The starting design was an antibody Fv modelled against an ArsR/SmtB family metalloregulator, a transcription factor from Pseudomonadota. Its heavy chain gathered around an acidic loop of the target, while its light chain lay along a neighbouring helix.

Target sequence: MDMKQMEKNSAQAVTVLKAMANERRLQILCLLLETELSVGQLSQQLDLSQSALSQHLAWLRRDGLVDTRKEAQTVYYSLKSREVKALIAVLHQLYCE

Starting design: VH: EVQLVQSGAEVKKPGASVKVSCKASGYTFTNYYIHWVRQAPGQGLEWMGRIHPGTGNINYAQKFQGRVTMTRDTSISTAYMELSRLRSDDTAVYYCARSPFAYWGQGTLVTVSS VL: QSVLTQPPSVSEAPRQRVTISCSGSSSKIASFSIHWYQQLPGKAPKLLIYYDIARPAGVSDRFSGSKSGTSASLAISGLQSEDEADYYCAAEDSKEGFFVFGGGTKLTVL

Computed backbone of the complex, before any changes:
């Protein structure tokens, strides 16, 4: 996506940034950078109740930052777009090493 | 700390199969895709496919569909790649790598000769 | 399957800057994530750049990635003799879960 498209879609970019502007949601996105994880796996990694985690995941899903895949009884989450992946990779570079 | 240790070199005849192993350590094996990449002598890198050890999700490169099988055993943190109906042009070093390809196994030379 | 085209070789003098291009057969490269790898002789590849522009920990800021239109580029500044290697781009289609490598570029430092 070039800068002209970004300028034309500033409302979408702001929506993504607002969804990322929460410590727990950012942690979820960082954990998903290179893989897919179930709600149980995310809950365990973040030491969050599944209800609190589900609220954050619902926000990320609604705003288009994550996708889901269902296999049997389990839902797996992954990062949805290359733009979100690139943003998270840069943030990881700058803050997580 | 993260390590991927592969099985040793193999010599095979055309028509046979080979199964290469990749034992992971230093991280939670079930959380990250394992990719398989090969490199023929003097040639470039060629992606063969990936498996998610936790979910069992698999994607194969179209070129290898029908000849490659990727599996894993989570009890010993080991991924496997099996390539069947080998031909001489399958001679290559076979690598496993953890996403995002920052961690690579040492490579396994598979030689296919008649 | 998409083909990624890289020049077979590039060369440049020490301390200079070189760019290595990576282009697709169509405009589809704009929709893929691009990663770059360095491979020294006899070694496994090493990740230099992922998701178009990000550097993993331990990679010098002399390496930078960019993507524009139908092509991506790896730039190496301040060339050193240890930069002589093969360099590969790879395109990731995250929607379909597939990867493809470019043909590789041999860098010679004169």
């Amino acid at each position: 996506m070039d800068m002209k498209q970004m300028e034309k879609n500033s409302a979408q970019a702001v929506t993504v940034l607002k969804a990322m502007a929460n410590e727990r949601r950012l942690q979820i996105l960082c954990l998903l950078l290179e893989t897919e994880l179930s709600v149980g796996q995310l809950s365990q990694q973040l030491d969050l109740s599944q209800s609190a985690l589900s609220q954050h995941l619902a926000w990320l899903r609604r705003d288009g930052l994550v996708d889901t895949r269902k296999e049997a009884q389990t839902v797996y989450y992954s990062l949805k777009s290359r733009e979100v992946k690139a943003l998270i990779a840069v943030l990881h570079q700058l803050y997580c090493e | 700390e993260v390590q991927l240790v592969q099985s040793g070199a193999e010599v095979k005849k055309p028509g046979a199969s080979v199964k290469v192993s990749c034992k992971a350590s230093g991280y939670t094996f079930t959380n990250y895709y394992i990719h398989w990449v090969r490199q023929a002598p003097g040639q470039g890198l060629e992606w063969m496919g990936r498996i998610h050890p936790g979910t069992g999700n698999i994607n194969y490169a179209q070129k290898f569909q029908g000849r490659v099988t990727m599996t894993r055993d989570t009890s010993i943190s080991t991924a496997y790649m099996e390539l069947s109906r080998l031909r001489s042009d399958d001679t290559a070093v076979y690598y496993c790598a953890r996403s995002p390809f920052a961690y690579w196994g040492q490579g396994t030379l598979v030689t296919v000769s008649s | 399957q998409s083909v990624l085209t890289q020049p077979p070789s590039v060369s440049e003098a020490p301390r200079q800057r070189v760019t290595i291009s990576c282009s697709g057969s169509s405009s589809k490269i704009a929709s893929f994530s691009i990663h770059w790898y360095q491979q020294l002789p006899g070694k496994a590849p090493k990740l230099l750049i992922y998701y178009d522009i990000a550097r993993p920990a331990g990679v010098s800021d002399r390496f930078s990635g960019s993507k524009s239109g139908t092509s991506a580029s790896l730039a190496i500044s301040g060339l050193q003799s240890e930069d002589e290697a093969d360099y590969y781009c790879a395109a990731e289609d995250s929607k379909e879960g597939f990867f493809v490598f470019g043909g590789g570029t041999k860098l010679t430092v004169l």

Binder residues carry H: for heavy or L: for light and are numbered sequentially along each chain; target residues have no prefix. All structures and binding effects here were computed, not measured.

The target loop ran from E34 to L37. H:N31, H:H52, H:T55 and H:S99 hydrogen-bonded to it, and H:Y33 rested on T35. On the helix, CDR-L1 reached R82, while CDR-L2 covered A86, A89 and V90 and bonded to Q93. L:Y51 spanned both regions.

The first mutant combined H:Y32L and H:T55S. The CDR-H1 tyrosine had only grazed E34 and T35, while the CDR-H2 threonine bonded to E36 and lay against it and Y76. The predicted effect on binding was favorable, and this became the working design. Leucine settled onto T35, and serine kept the E36 bond while adding one to R69. Dropping a methyl may have given the hydroxyl more freedom, though neither change was tested alone.

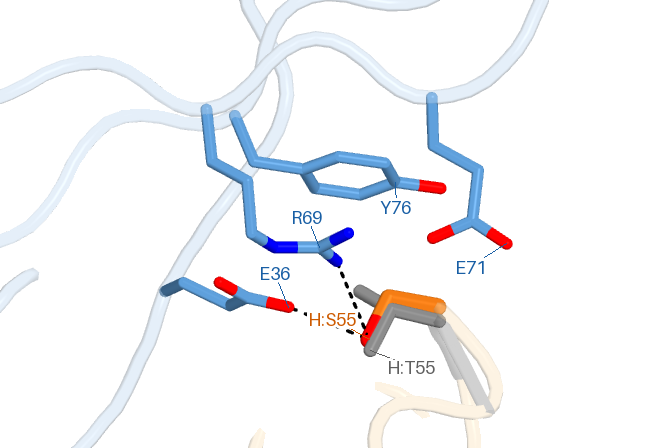
H:T55S beside E36, R69, E71 and Y76, with the old side chain gray, the new one orange and target residues blue. Each close-up shows one of several predicted models, with close polar atoms joined by dashes; the text counts only contacts that most of the models share.

Next came H:P100S and L:S31D. The CDR-H3 proline had leaned on E34, and the CDR-L1 serine by now scarcely reached R82. This mutant's affinity was estimated to be higher than the working design's, so both changes stayed. H:S100 made a backbone hydrogen bond to E34, plausibly because serine has the amide hydrogen that proline lacks. L:D31 bonded to R82 through its backbone. Elsewhere, H:T30 gained a bond to Q41 and L:E92 a salt bridge with K85.

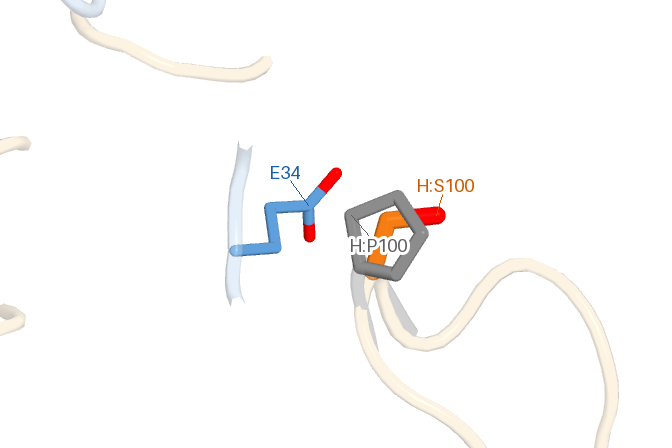
H:P100S next to E34.

H:S99G, L:F32K and L:S94R were tried together. H:S99 had lightly touched E34, L:F32 had brushed R82, and L:S94 in CDR-L3 had bonded to K85. The trio was expected to lower affinity sharply and was dropped. No reliable pose emerged. Placing positive side chains near R82 and K85 could have caused repulsion, but the glycine may also have contributed.

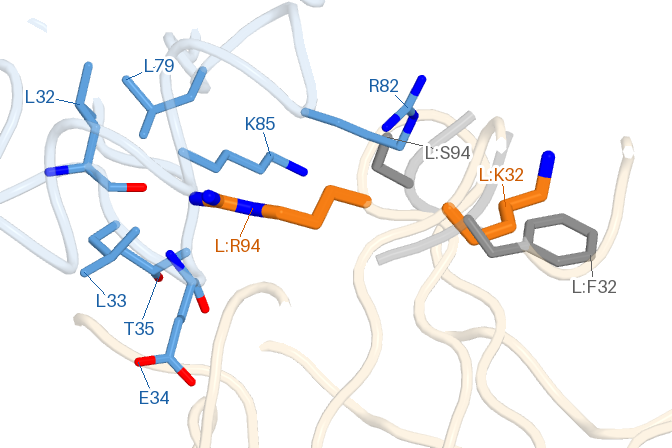
L:S94R and L:F32K laid onto the earlier design's pose, with target residues including E34, R82 and K85.

Another mutant paired H:S55Y with L:S94D. The heavy-chain serine had bonded to E36 and rested on Y76; the light-chain one had bonded to K85. Modelled binding deteriorated, and the pair was set aside. Aspartate formed a salt bridge with K85, but tyrosine gave up E36 and Y76 to lie against R69. CDR-H1 also rearranged, losing bonds to Q41 and T35 while gaining one to E36. The ring probably disturbed more than the salt bridge could repay.

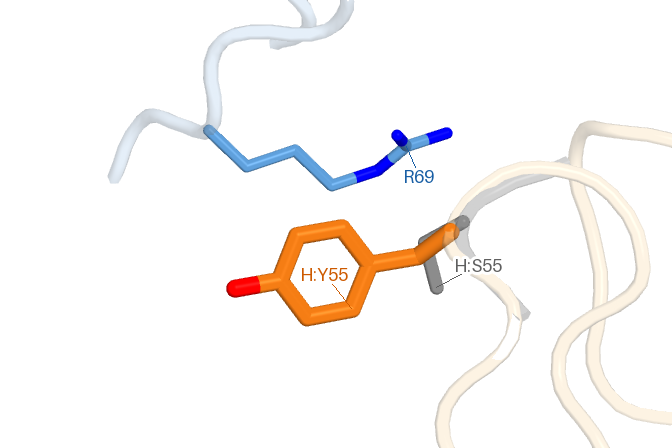
H:S55Y near R69, with the old binder laid onto the new pose.

H:P53G replaced a CDR-H2 proline that had no consistent contact with the target. After this change, predicted affinity was higher, and it joined the working design. Glycine made no steady contact either, and H:S100 stopped packing against E34, so the contacts did not explain the gain. A more flexible backbone may have helped the neighbouring residues settle.

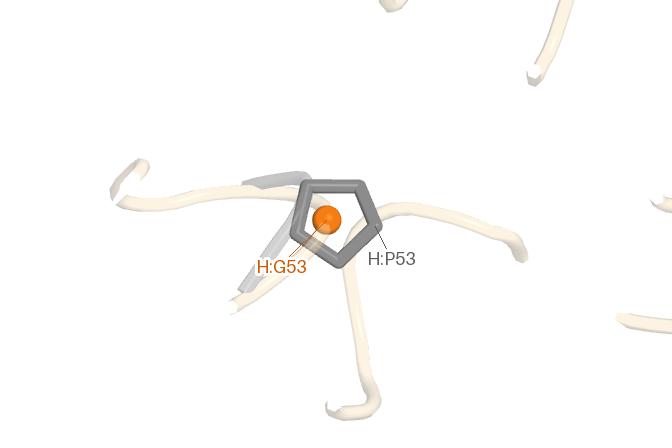
H:P53G, with no target residue close enough to be drawn.

H:S55H, L:S33V and L:Y51E followed. H:S55 had held E36 and Y76, L:S33 had skimmed R82, and L:Y51 had packed against L33, E34, K85, A86 and A89. The computed effect was strongly unfavorable, and none was kept. The complex could not be placed with confidence. Trading a broad aromatic surface for a negative charge beside E34 was a likely cause, although histidine might also have crowded H:55.

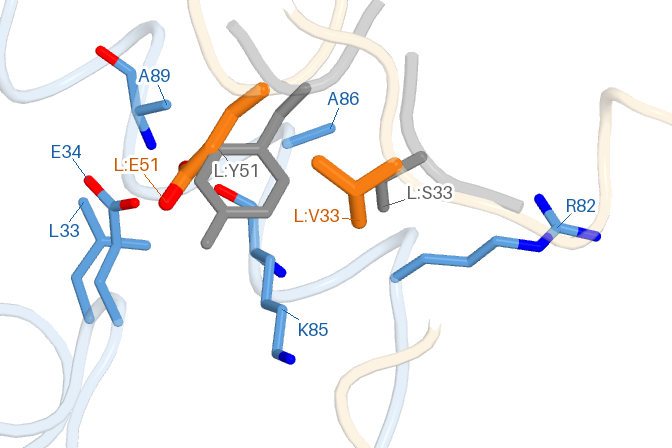
L:Y51E and L:S33V laid onto the earlier design's pose, with L33, E34, R82, K85, A86 and A89.

H:L32G removed the side chain resting on T35. This mutant's affinity was estimated to be far below the working design's, so leucine stayed. Glycine had no lasting contact, H:Y33 came off T35, and the backbone bonds from H:T30 to Q41 and H:N31 to T35 disappeared as H:N31 turned toward E36. A substantial side chain here seemed to hold CDR-H1 in position.

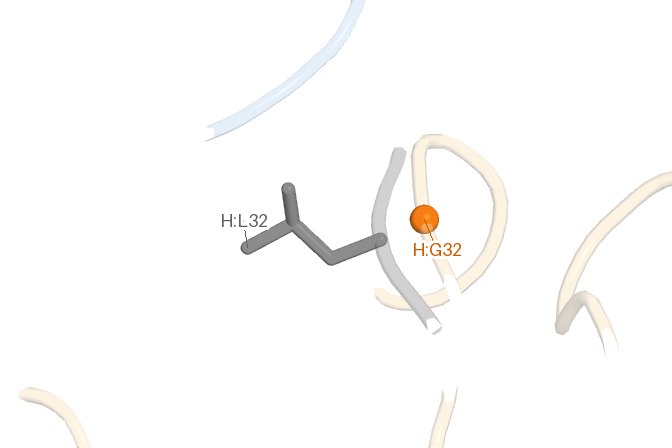
H:L32G, with the old binder laid onto the new pose and no target residue near enough to draw.

In CDR-L2, L:I53M and L:R55H altered an isoleucine lying on V90 and an arginine whose backbone bonded to Q93. They were expected to leave affinity about intact and were not adopted. Methionine lost V90, while histidine kept the backbone bond and added side-chain bonding and packing with Q93. L:D31 also lost its R82 bond. The gains and losses may have cancelled.

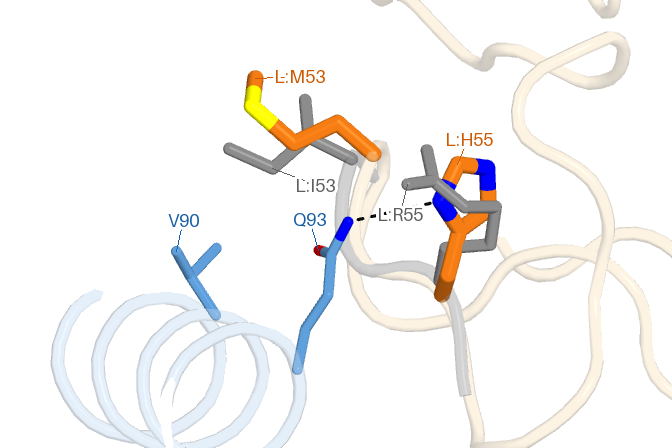
L:R55H and L:I53M beside V90 and Q93.

L:A54R and L:A57V enlarged an alanine sitting on A89 and V90 and another that barely reached E97. Predicted binding weakened, so both alanines remained. Arginine kept V90 but lost A89, and valine only grazed Q93 and E97. New hydrogen bonds appeared elsewhere, but H:S100 lost its bond to E34 and L:Y51 left L33. The larger side chains perhaps nudged the binder out of its close fit along the helix.

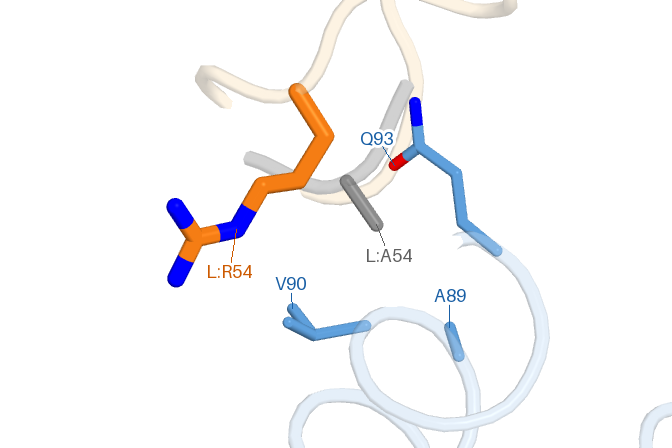
L:A54R with A89, V90 and Q93.

Then came H:N31H with H:S55G. The asparagine had bonded to T35 and Q41 and touched L37, while the serine still engaged E36 and Y76. With these changes, computed affinity was lower, and they were discarded. Histidine kept the backbone bond to T35 and packed on L37, Q41 and Q45, but no longer bonded to Q41. Glycine merely brushed E71 and Y76. Either lost hydrogen bond could have accounted for the decline.

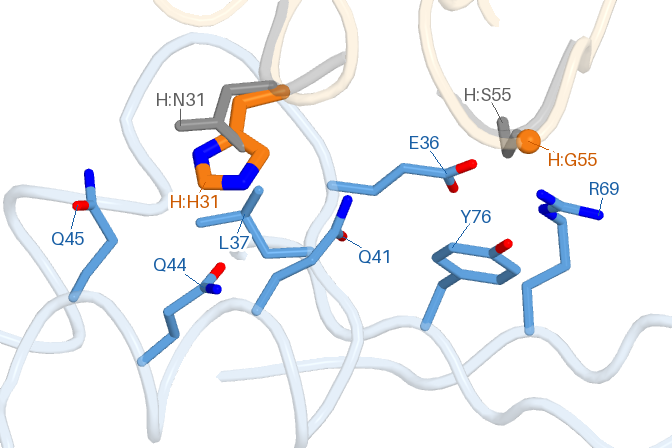
H:N31H and H:S55G among target residues including E36, L37, Q41, Q45 and Y76.

H:H52N, L:S33N and L:F98T made up the next mutant. The histidine had bonded to T35 and the backbone of E36, also packing on E36. L:S33 had hardly touched R82, and L:F98 had no steady target contact. The predicted effect was favorable, and all three were carried forward. H:N52 preserved both bonds with a smaller side chain, and H:S55 now packed on E36. L:N33 lay against R82 and bonded to its backbone, while L:D31 lost its bond there and L:T98 made no stable contact. The asparagines looked the likelier contributors, though neither was isolated.

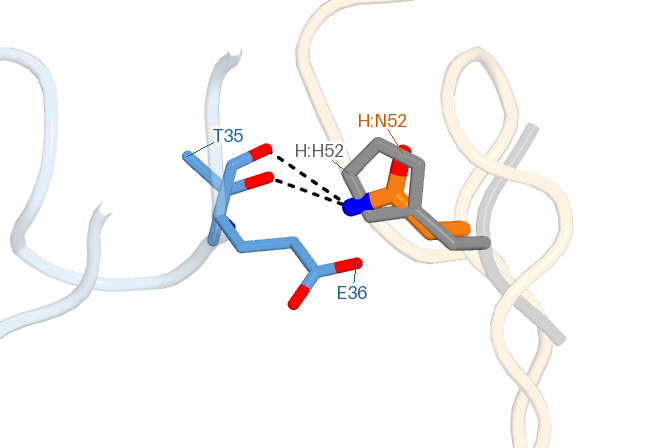
H:H52N beside T35 and E36.

L:A30D changed a CDR-L1 residue whose backbone bonded to R82. The mutant's affinity was estimated to be close to the working design's, and alanine was retained. Aspartate made the same bond without forming a salt bridge, suggesting that this side chain mattered little.

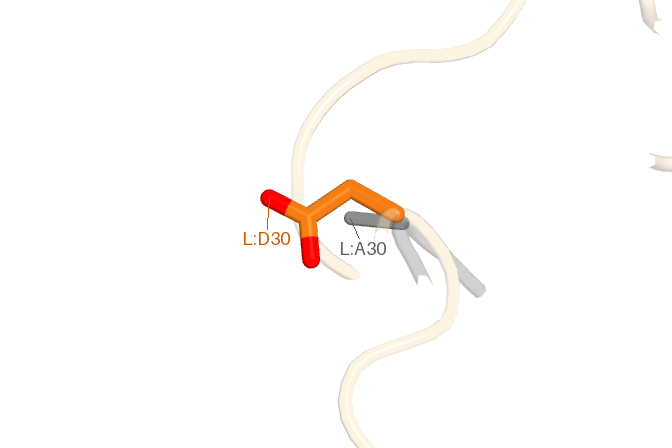
L:A30D, with no target residue within drawing distance.

H:L32Y restored the original tyrosine in place of the leucine on T35, and came with L:I34F at a position without steady target contact. The pair was expected to leave affinity much the same and was not kept. Tyrosine only skimmed T35, and phenylalanine stayed off the target. L:D52 gained a salt bridge with R82, while H:S55 lost its packing on E36. Unlike glycine, tyrosine apparently supplied enough bulk at H:32, at least in this pairing.

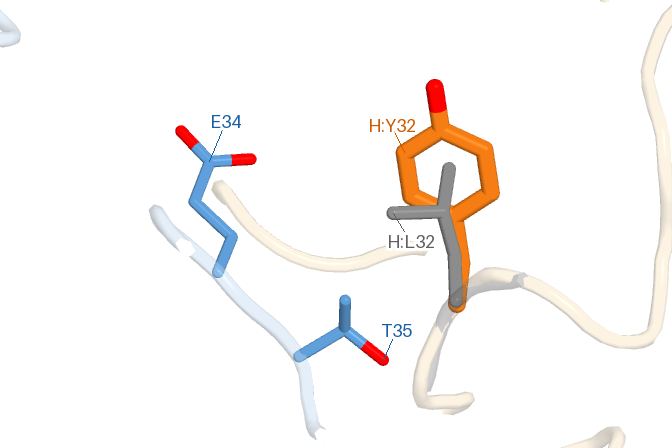
H:L32Y near E34 and T35.

H:N52Y and L:Y50F changed the asparagine bonded to T35 and E36 and a framework tyrosine resting on A89. Modelled binding deteriorated badly, and both were rejected. There was no dependable pose to inspect. Tyrosine may have been too long to make the bonds that histidine and asparagine both managed, though the loss of the L:Y50 hydroxyl could not be ruled out.

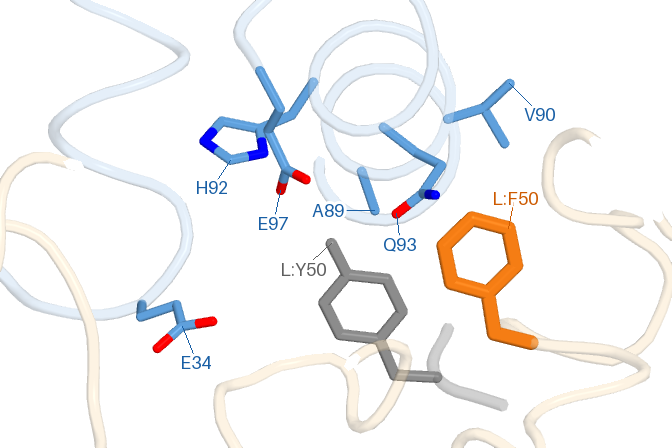
L:Y50F with target residues including E34, A89, V90 and Q93.

L:A30D returned alongside L:P56N. The alanine's backbone had bonded to R82, and the CDR-L2 proline had no regular target contact. Predicted affinity afterward was about the same, so the working design stood. The R82 bond persisted and asparagine found no partner, consistent with neither side chain doing much at the interface.

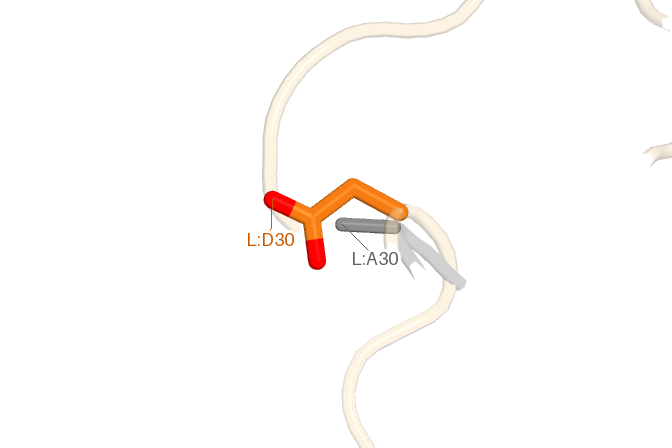
L:A30D in this mutant, with no target residue close enough to show.

L:F32D replaced the phenylalanine that brushed R82. The computed effect was neutral, and the change was left out. Aspartate also barely reached R82. The ring therefore seemed dispensable, and an opposite charge nearby was not enough to create a salt bridge.

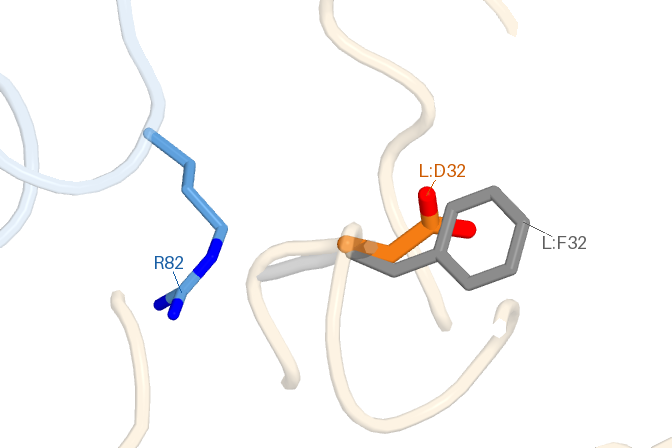
L:F32D near R82.

H:G54S and H:S99Q changed a CDR-H2 glycine without steady contact and a serine that now packed on E34 and bonded to its backbone. This mutant's affinity was estimated to be lower than the working design's, and it was dropped. H:S54 bonded to Q41, but H:T30 lost its own bond there. Glutamine kept only the packing on E34, and H:N52 lost its bond to E36. The added bulk probably unsettled the close hydrogen bonding around the loop.

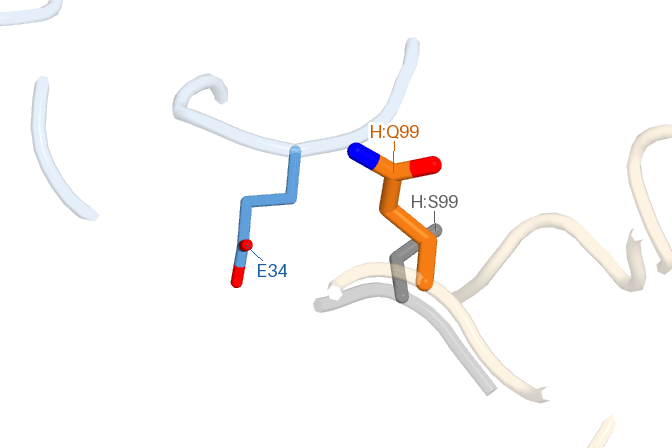
H:S99Q beside E34.

The best design overall carried H:Y32L, H:H52N, H:P53G, H:T55S and H:P100S, together with L:S31D, L:S33N and L:F98T. It was predicted to bind far better than the start, with a confidently modelled interface.

Final design: VH: EVQLVQSGAEVKKPGASVKVSCKASGYTFTNLYIHWVRQAPGQGLEWMGRINGGSGNINYAQKFQGRVTMTRDTSISTAYMELSRLRSDDTAVYYCARSSFAYWGQGTLVTVSS VL: QSVLTQPPSVSEAPRQRVTISCSGSSSKIADFNIHWYQQLPGKAPKLLIYYDIARPAGVSDRFSGSKSGTSASLAISGLQSEDEADYYCAAEDSKEGTFVFGGGTKLTVL

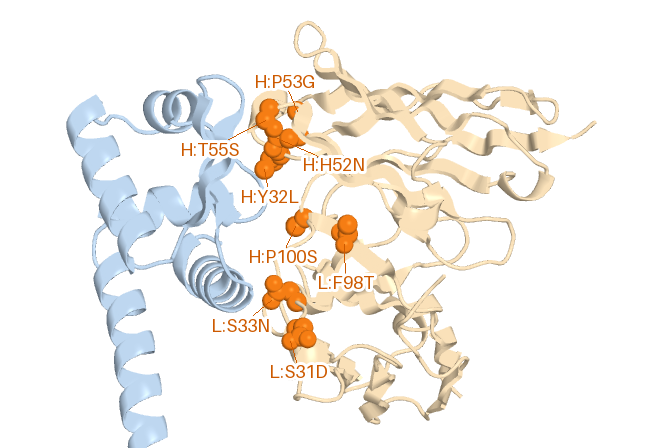
The final complex, with the target pale blue, the binder pale orange and the side chains that differ from the start as orange spheres.

For this target, the predictions favor compact polar residues around the E34 to L37 loop: asparagine at H:52 for T35 and the E36 backbone, serine at H:55 for E36 and Y76, and serines at H:99 and H:100 for E34. They also favor glycine at H:53 and a substantial side chain at H:32, leucine or tyrosine, which appears to support the backbone bonds from H:T30 and H:N31.

Along the helix, the favored arrangement has an aromatic L:Y51 spanning L33 to A89, a small L:A54 against A89 and V90, and polar or acidic partners for the basic residues: L:N33 at R82, and L:E92 and L:S94 at K85. L:30 and L:32 tolerated aspartate without predicted benefit.

The clearest thing to avoid is glycine at H:32. Other warnings come from combined changes and are less certain: rings or glycine at H:55, tyrosine at H:52, replacing H:S99, bulk at L:54, an acid at L:51, and positive charges facing R82 and K85. New contacts generally did not improve predicted binding when the existing hydrogen bonds to the loop were lost along the way.